A nanobody against an ArsR family regulator

The target is an ArsR family transcriptional regulator from Nitrososphaerota, or possibly one domain of it. The site combines helical surfaces with loops near both ends of the chain.

Target sequence: MSANHGQLVFTRFNHTEIAILTLLVKKSLHVRALRRELADNGAVSKHLKHLEELDLIKREKIKGRIINILTPKGRQVAKTFKILVV

Starting nanobody, 112 residues: EVQLVESGGGLVQAGGSLRLSCVASGINISNNALAWYRQPPGNERDWVATIFEGLIFIADSVKGRFTVSRDNAKNTLYLQMNSLEPEDTATYYCWDARYEIWGQGTLVTVSS

Predicted complex (target, then binder):
Amino acid sequence: MSANHGQLVFTRFNHTEIAILTLLVKKSLHVRALRRELADNGAVSKHLKHLEELDLIKREKIKGRIINILTPKGRQVAKTFKILVV
Amino acid sequence: EVQLVESGGGLVQAGGSLRLSCVASGINISNNALAWYRQPPGNERDWVATIFEGLIFIADSVKGRFTVSRDNAKNTLYLQMNSLEPEDTATYYCWDARYEIWGQGTLVTVSS
Repeated sequence: MSANHGQLVFTRFNHTEIAILTLLVKKSLHVRALRRELADNGAVSKHLKHLEELDLIKREKIKGRIINILTPKGRQVAKTFKILVV
Repeated sequence: EVQLVESGGGLVQAGGSLRLSCVASGINISNNALAWYRQPPGNERDWVATIFEGLIFIADSVKGRFTVSRDNAKNTLYLQMNSLEPEDTATYYCWDARYEIWGQGTLVTVSS
């Protein structure tokens, strides 16, 4: 955990969390689909919990499966990673 | 009425530093996700960094060298670029996710 002293903003985000948010822009996904796409066997559930705690995703039970869904806040953030340039 | 204006670009030697500014007018940026992008000559715009509230996301290619911050009182987004490399040469743009608008860009040239 670190922060830039003159710009007191901190992040614990790594490339896996950015990738999760980017994938969820396309469609809401359960954890197994995320693990498959990311090739990250052990860390995806921890990252999902962290993103949920920050209100970037929410998790809902749909047809017996837990589906990860971007919140409005998470969608705004995720949009910034993959903007189509005309 | 709604406008983002980048500044602070210029010519710098490799290993040097620059600080870019993006000043917003007609909107309040404090509650929006904001991003820096860059477009190398002849290439597409690439994502560099995002800030939203206290959360910062940085592209792997510049992690450890670039930081992003915001001064809400000045309605301004910053990009601090350190340890610049020739590959960092690009026009740098800011983008506001709520209004989906771009600034006009500021050119950074890194000489070897």

Numbering runs sequentially along each chain, without an antibody scheme. All structures and binding outcomes here are computer predictions, not measurements. Each mutant is built on, and compared with, the best design so far, called the working design.

The first mutant is p.Ala97Asn in CDR3, where alanine rests on target Gln76 and hydrogen-bonds through its backbone to Lys79. In a word, predicted binding is better. Asn97 trades those contacts for packing on target Thr80 and a hydrogen bond to the backbone of Gln76. Its short amide probably suits an exposed backbone group on this helix, though other contacts also rearrange. The edit joins the working design.

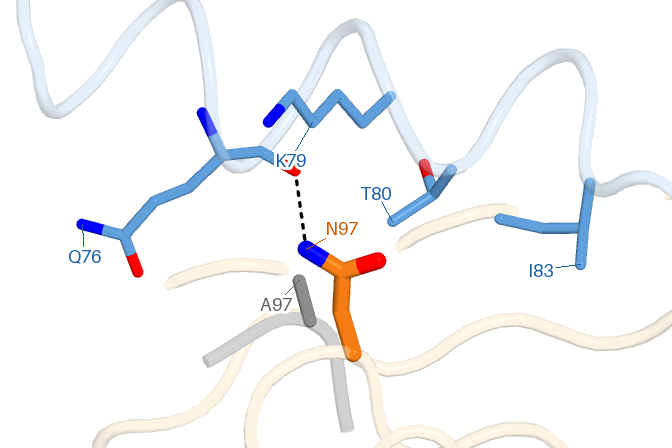
Close-up of p.Ala97Asn by target Gln76, Lys79 and Thr80, with the old side chain gray, the new one orange and target residues blue. Dashes in these pictures mark polar contacts in a single prediction; the text goes by what most predictions agree on, which may be fewer bonds.

In p.Glu53Lys/p.Asn97Asp, the edits replace a CDR2 salt bridge partner of target Lys73 and the asparagine bonded to Gln76. Calculations indicate that the pair disfavors complex formation. Lys53 only grazes target Phe10, and Asp97 hardly reaches Gln76 or Thr80. Lysine cannot pair with another lysine, and aspartate lacks the amide donor, so either could be responsible.

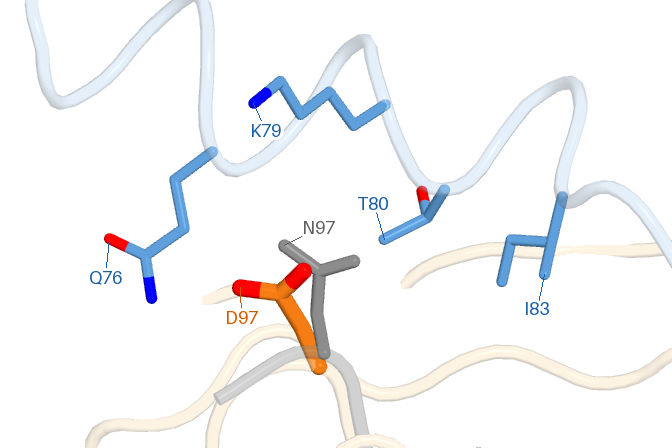
The p.Asn97Asp edit with target Gln76, Lys79 and Thr80.

The edit p.Leu55Tyr changes a CDR2 leucine lying against target Phe13 and Leu56. This variant is predicted to bind about as well as the working design. Tyr55 keeps both contacts, adds target Thr11 and Leu54, and hydrogen-bonds to the latter's backbone. There seems to be room for a ring, but the extra contacts bring no clear gain, and leucine stays.

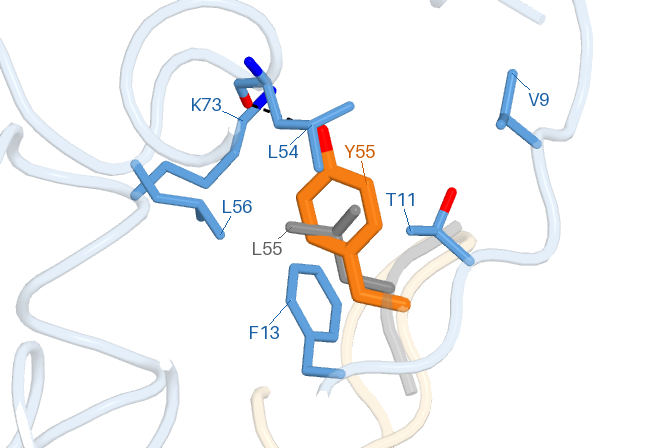
The p.Leu55Tyr edit with target Thr11, Phe13, Leu54 and Leu56.

Next, p.Phe57Tyr adds a hydroxyl to a CDR2 ring nestled among target Phe13, Ile18, Leu21, Val77 and Phe81. Modelled binding is diminished. Tyr57 loses Phe13 and Leu21 and touches Arg12, while binder Gly54 and Ile56 lose their backbone hydrogen bonds with target Thr11. A polar tip probably fits this hydrophobic pocket poorly and displaces the adjoining backbone.

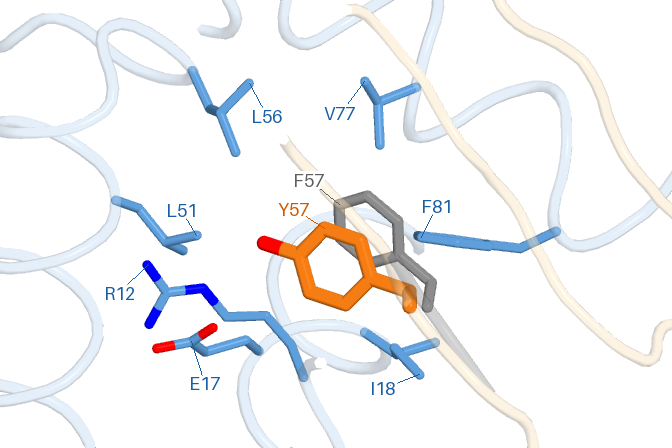
The p.Phe57Tyr edit with target Arg12, Ile18, Val77 and Phe81.

The mutant p.Ile58Pro/p.Asn97Leu alters a CDR2 isoleucine that just brushes target Arg12 and Ile18, along with the asparagine bonded to Gln76. One would expect it to bind more weakly than the working design. Pro58 remains peripheral, and Leu97 lies against target Gln76, Lys79 and Thr80 without the hydrogen bond. That loss may matter, as may proline's constraint on the backbone.

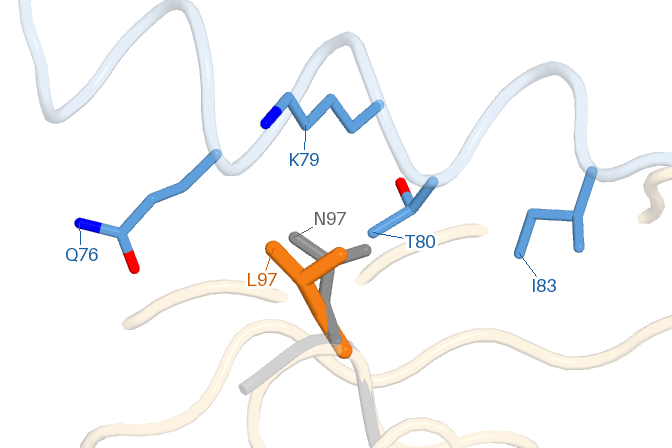
The p.Asn97Leu edit with target Gln76, Lys79 and Thr80.

With p.Leu55Ile, the leucine on target Phe13 and Leu56 becomes its isomer. The prediction flags this as probably looser than the working design. Ile55 keeps those contacts and adds target Leu54, but binder Gly54 loses its backbone bond with Thr11, and binder Asp60 leaves His15. Since the larger tyrosine is tolerated, branching next to the backbone is a likelier problem than size.

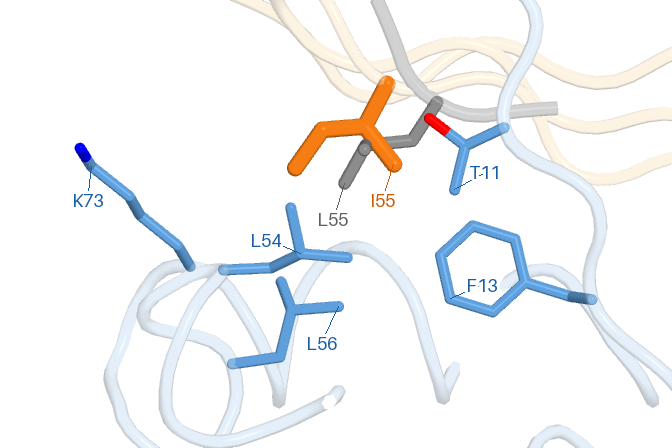
The p.Leu55Ile edit with target Thr11, Phe13, Leu54 and Leu56.

In p.Ala33Ser/p.Ile51Ala, the original CDR1 alanine touches target Gln76, and the CDR2 isoleucine touches Phe10. The short verdict on predicted binding is much worse. No reliable bound arrangement emerges, so there are no new contacts to read. Trimming Ile51 may remove support for both Phe10 and CDR2 itself, but the serine cannot be ruled out.

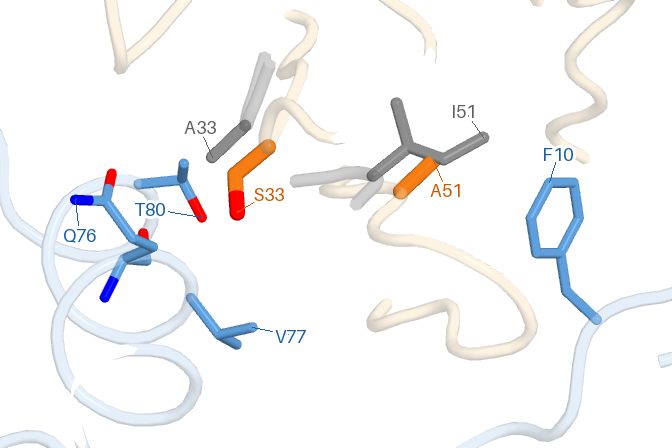
The p.Ala33Ser/p.Ile51Ala edits with target Phe10, Gln76 and Thr80.

The mutant p.Gly54Asn/p.Ile56Leu changes two CDR2 residues that pair, backbone to backbone, with target Thr11; the isoleucine also lies against Phe10 and Arg12. Calculations indicate that these edits favor complex formation. Both positions keep their Thr11 bonds, binder Leu56 retains Phe10 but not Arg12, and binder Leu55 now touches Thr11. The loop may settle more comfortably against the target, though the contacts explain little and neither edit is tested alone. Both join Asn97 in the working design.

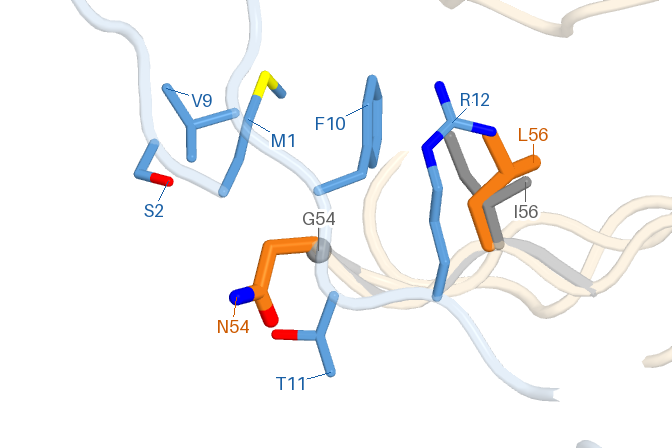
The p.Gly54Asn/p.Ile56Leu edits with target Phe10, Thr11 and Arg12.

The edit p.Leu56Arg puts a charge in place of the binder leucine that rests on target Phe10 and bonds to Thr11. This variant is predicted to bind worse. Arg56 still touches Phe10, but binder positions 54 and 56 both lose their Thr11 bonds, and binder Phe57 leaves Leu21. The long side chain may disturb the backbone pairing, perhaps aided by repulsion from nearby target Arg12.

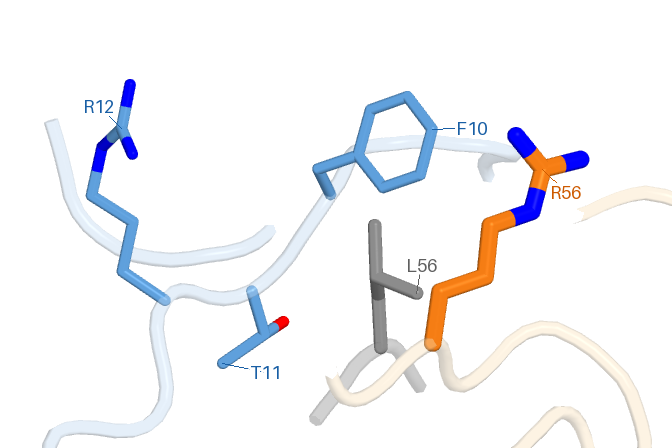
The p.Leu56Arg edit with target Phe10, Thr11 and Arg12.

Here p.Leu56Pro/p.Asn97Lys is examined, replacing the same leucine on target Phe10 and Thr11 and the asparagine on Gln76 and Thr80. Computed binding is greatly diminished, and the model cannot place the nanobody with confidence. Proline has no backbone NH to offer Thr11, and Lys97 would bring positive charge near target Lys79. Either or both could account for the drop.

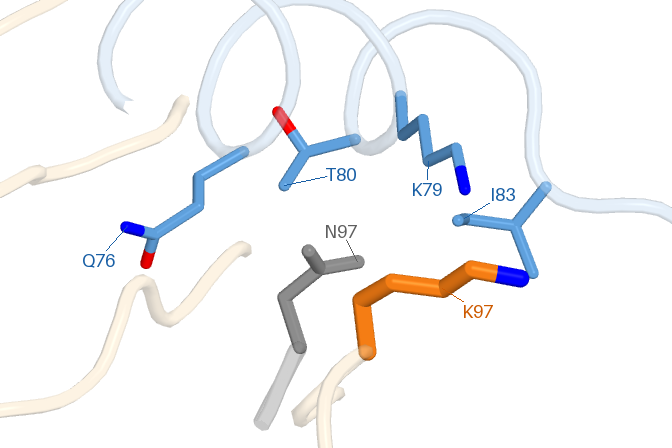
The p.Asn97Lys edit, overlaid on the earlier design's pose, with target Gln76, Lys79 and Thr80.

The edit p.Phe57Tyr returns, now alongside Asn54 and Leu56, with the original ring still among target Phe13, Ile18, Leu21, Val77 and Phe81. One would expect far weaker binding than with the working design. Tyr57 loses Ile18, Leu21 and Phe81 and picks up target Thr11 and Leu56. Binder Asn54 loses its bond with Thr11, and framework Tyr37 its bond to the Lys82 backbone. The pocket again appears to resist the hydroxyl.

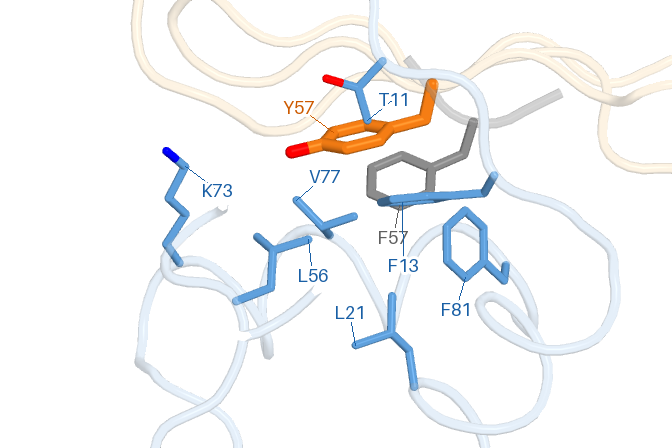
The p.Phe57Tyr edit with target Thr11, Phe13, Leu56, Val77 and Phe81.

In p.Thr50Ile/p.Leu55Met, the CDR2 threonine touches and hydrogen-bonds to target Thr80, while the leucine covers target Thr11, Phe13 and Leu56. The model flags this mutant as probably much looser, and finds no dependable complex. Isoleucine adds bulk and removes the hydroxyl facing Thr80, a plausible cause, although methionine's share is unknown.

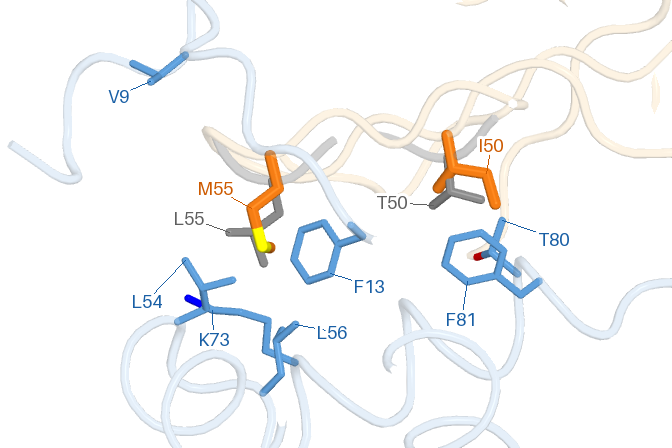
The p.Thr50Ile/p.Leu55Met edits with target Phe13, Leu56 and Thr80.

The edit p.Phe57Leu puts a smaller hydrophobic side chain into the pocket lined by target Phe13, Ile18, Leu21, Val77 and Phe81. Summed up in a word, the prediction is worse. Leu57 keeps only Phe13, and the nanobody shifts: binder Asn54 bonds to the backbone at target Gln7 and Val9, while Tyr37 loses its bonds to target residues 81 to 83. Leucine is probably too small to fill the pocket and hold the binder in position.

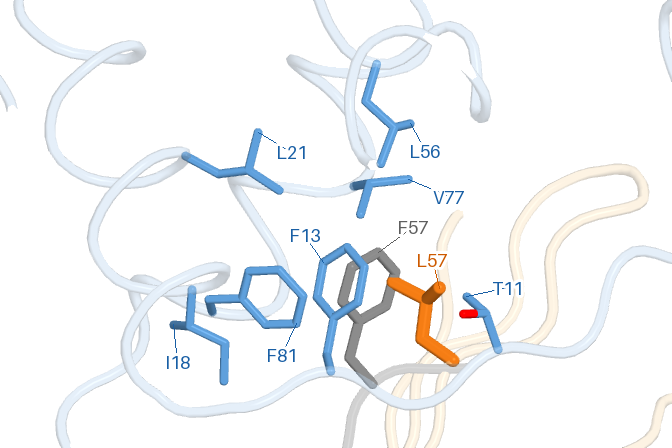
The p.Phe57Leu edit with target Phe13, Ile18, Leu21, Val77 and Phe81.

The mutant p.Thr50Arg/p.Leu55Phe enlarges the threonine bonded to target Thr80 and the leucine on target Thr11, Phe13 and Leu56. Calculations indicate that it strongly disfavors complex formation, with no trustworthy binding mode. Because position 55 accepts tyrosine in an earlier design, suspicion falls on arginine crowding Thr80, though this mutant does not separate the two.

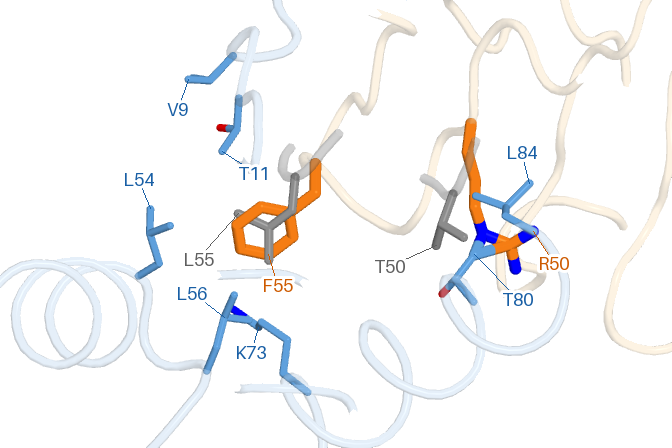
The p.Thr50Arg/p.Leu55Phe edits with target Thr11, Leu56 and Thr80.

With p.Leu56Trp, a large ring replaces the binder leucine that touches target Phe10 and pairs with Thr11. The variant is predicted to bind worse. Trp56 lies on target Leu8 instead of Phe10, the Thr11 bonds from binder positions 54 and 56 disappear, and binder Phe57 again leaves Leu21. Tryptophan is uncharged yet resembles arginine in its effects, suggesting that size is the shared problem.

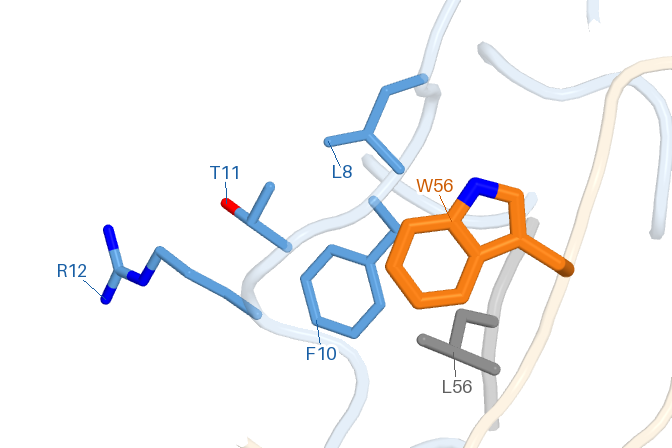
The p.Leu56Trp edit with target Leu8, Phe10 and Thr11.

Here p.Phe57Ser is examined, exchanging the ring among target Phe13, Ile18, Leu21, Val77 and Phe81 for a small polar group. Modelled binding is sharply diminished, and no convincing complex is found. Serine would leave the pocket largely empty, consistent with the milder loss predicted for leucine.

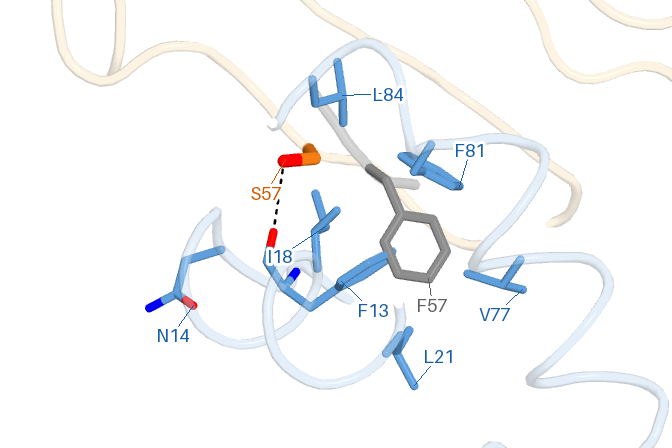
The p.Phe57Ser edit with target Phe13, Ile18, Leu21, Val77 and Phe81.

The best design overall is p.Gly54Asn/p.Ile56Leu/p.Ala97Asn. It is predicted to bind far better than the starting nanobody, and its interface is modelled with confidence.

Final sequence: EVQLVESGGGLVQAGGSLRLSCVASGINISNNALAWYRQPPGNERDWVATIFENLLFIADSVKGRFTVSRDNAKNTLYLQMNSLEPEDTATYYCWDNRYEIWGQGTLVTVSS

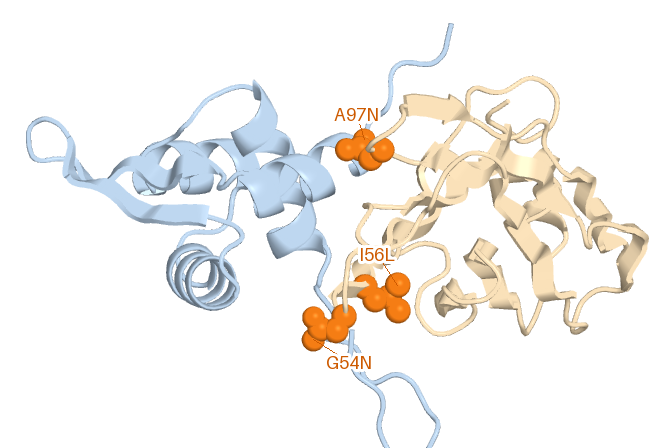
The whole final complex, with the target pale blue, the binder pale orange and the side chains that differ from the start as orange spheres.

The predictions favor a binder whose CDR2 fills the target's hydrophobic pocket while pairing with the backbone at Thr11. Position 57 needs phenylalanine among the residues tried. A moderately sized leucine at 56 preserves the pairing and works well together with Asn54, while 55 accepts leucine or tyrosine. In CDR3, the predictions favor asparagine at 97, bonded to the backbone of target Gln76.

Binder Thr50 on target Thr80, Ile51 on Phe10 and Glu53 opposite Lys73 seem worth keeping, though each is changed only in a double mutant. The unedited framework also contributes modelled contacts: binder Tyr37 bonds to the backbone of target residues 80 to 83, Trp47 covers Ile18 and Phe81, and Trp102 covers Ile83 and Val85.

The predictions argue against a smaller or hydroxyl-bearing side chain at binder position 57, arginine or tryptophan at 56, and isoleucine at 55. Less certainly, they discourage proline at 56 or 58, added bulk at 50, and positive charge facing the target's lysines.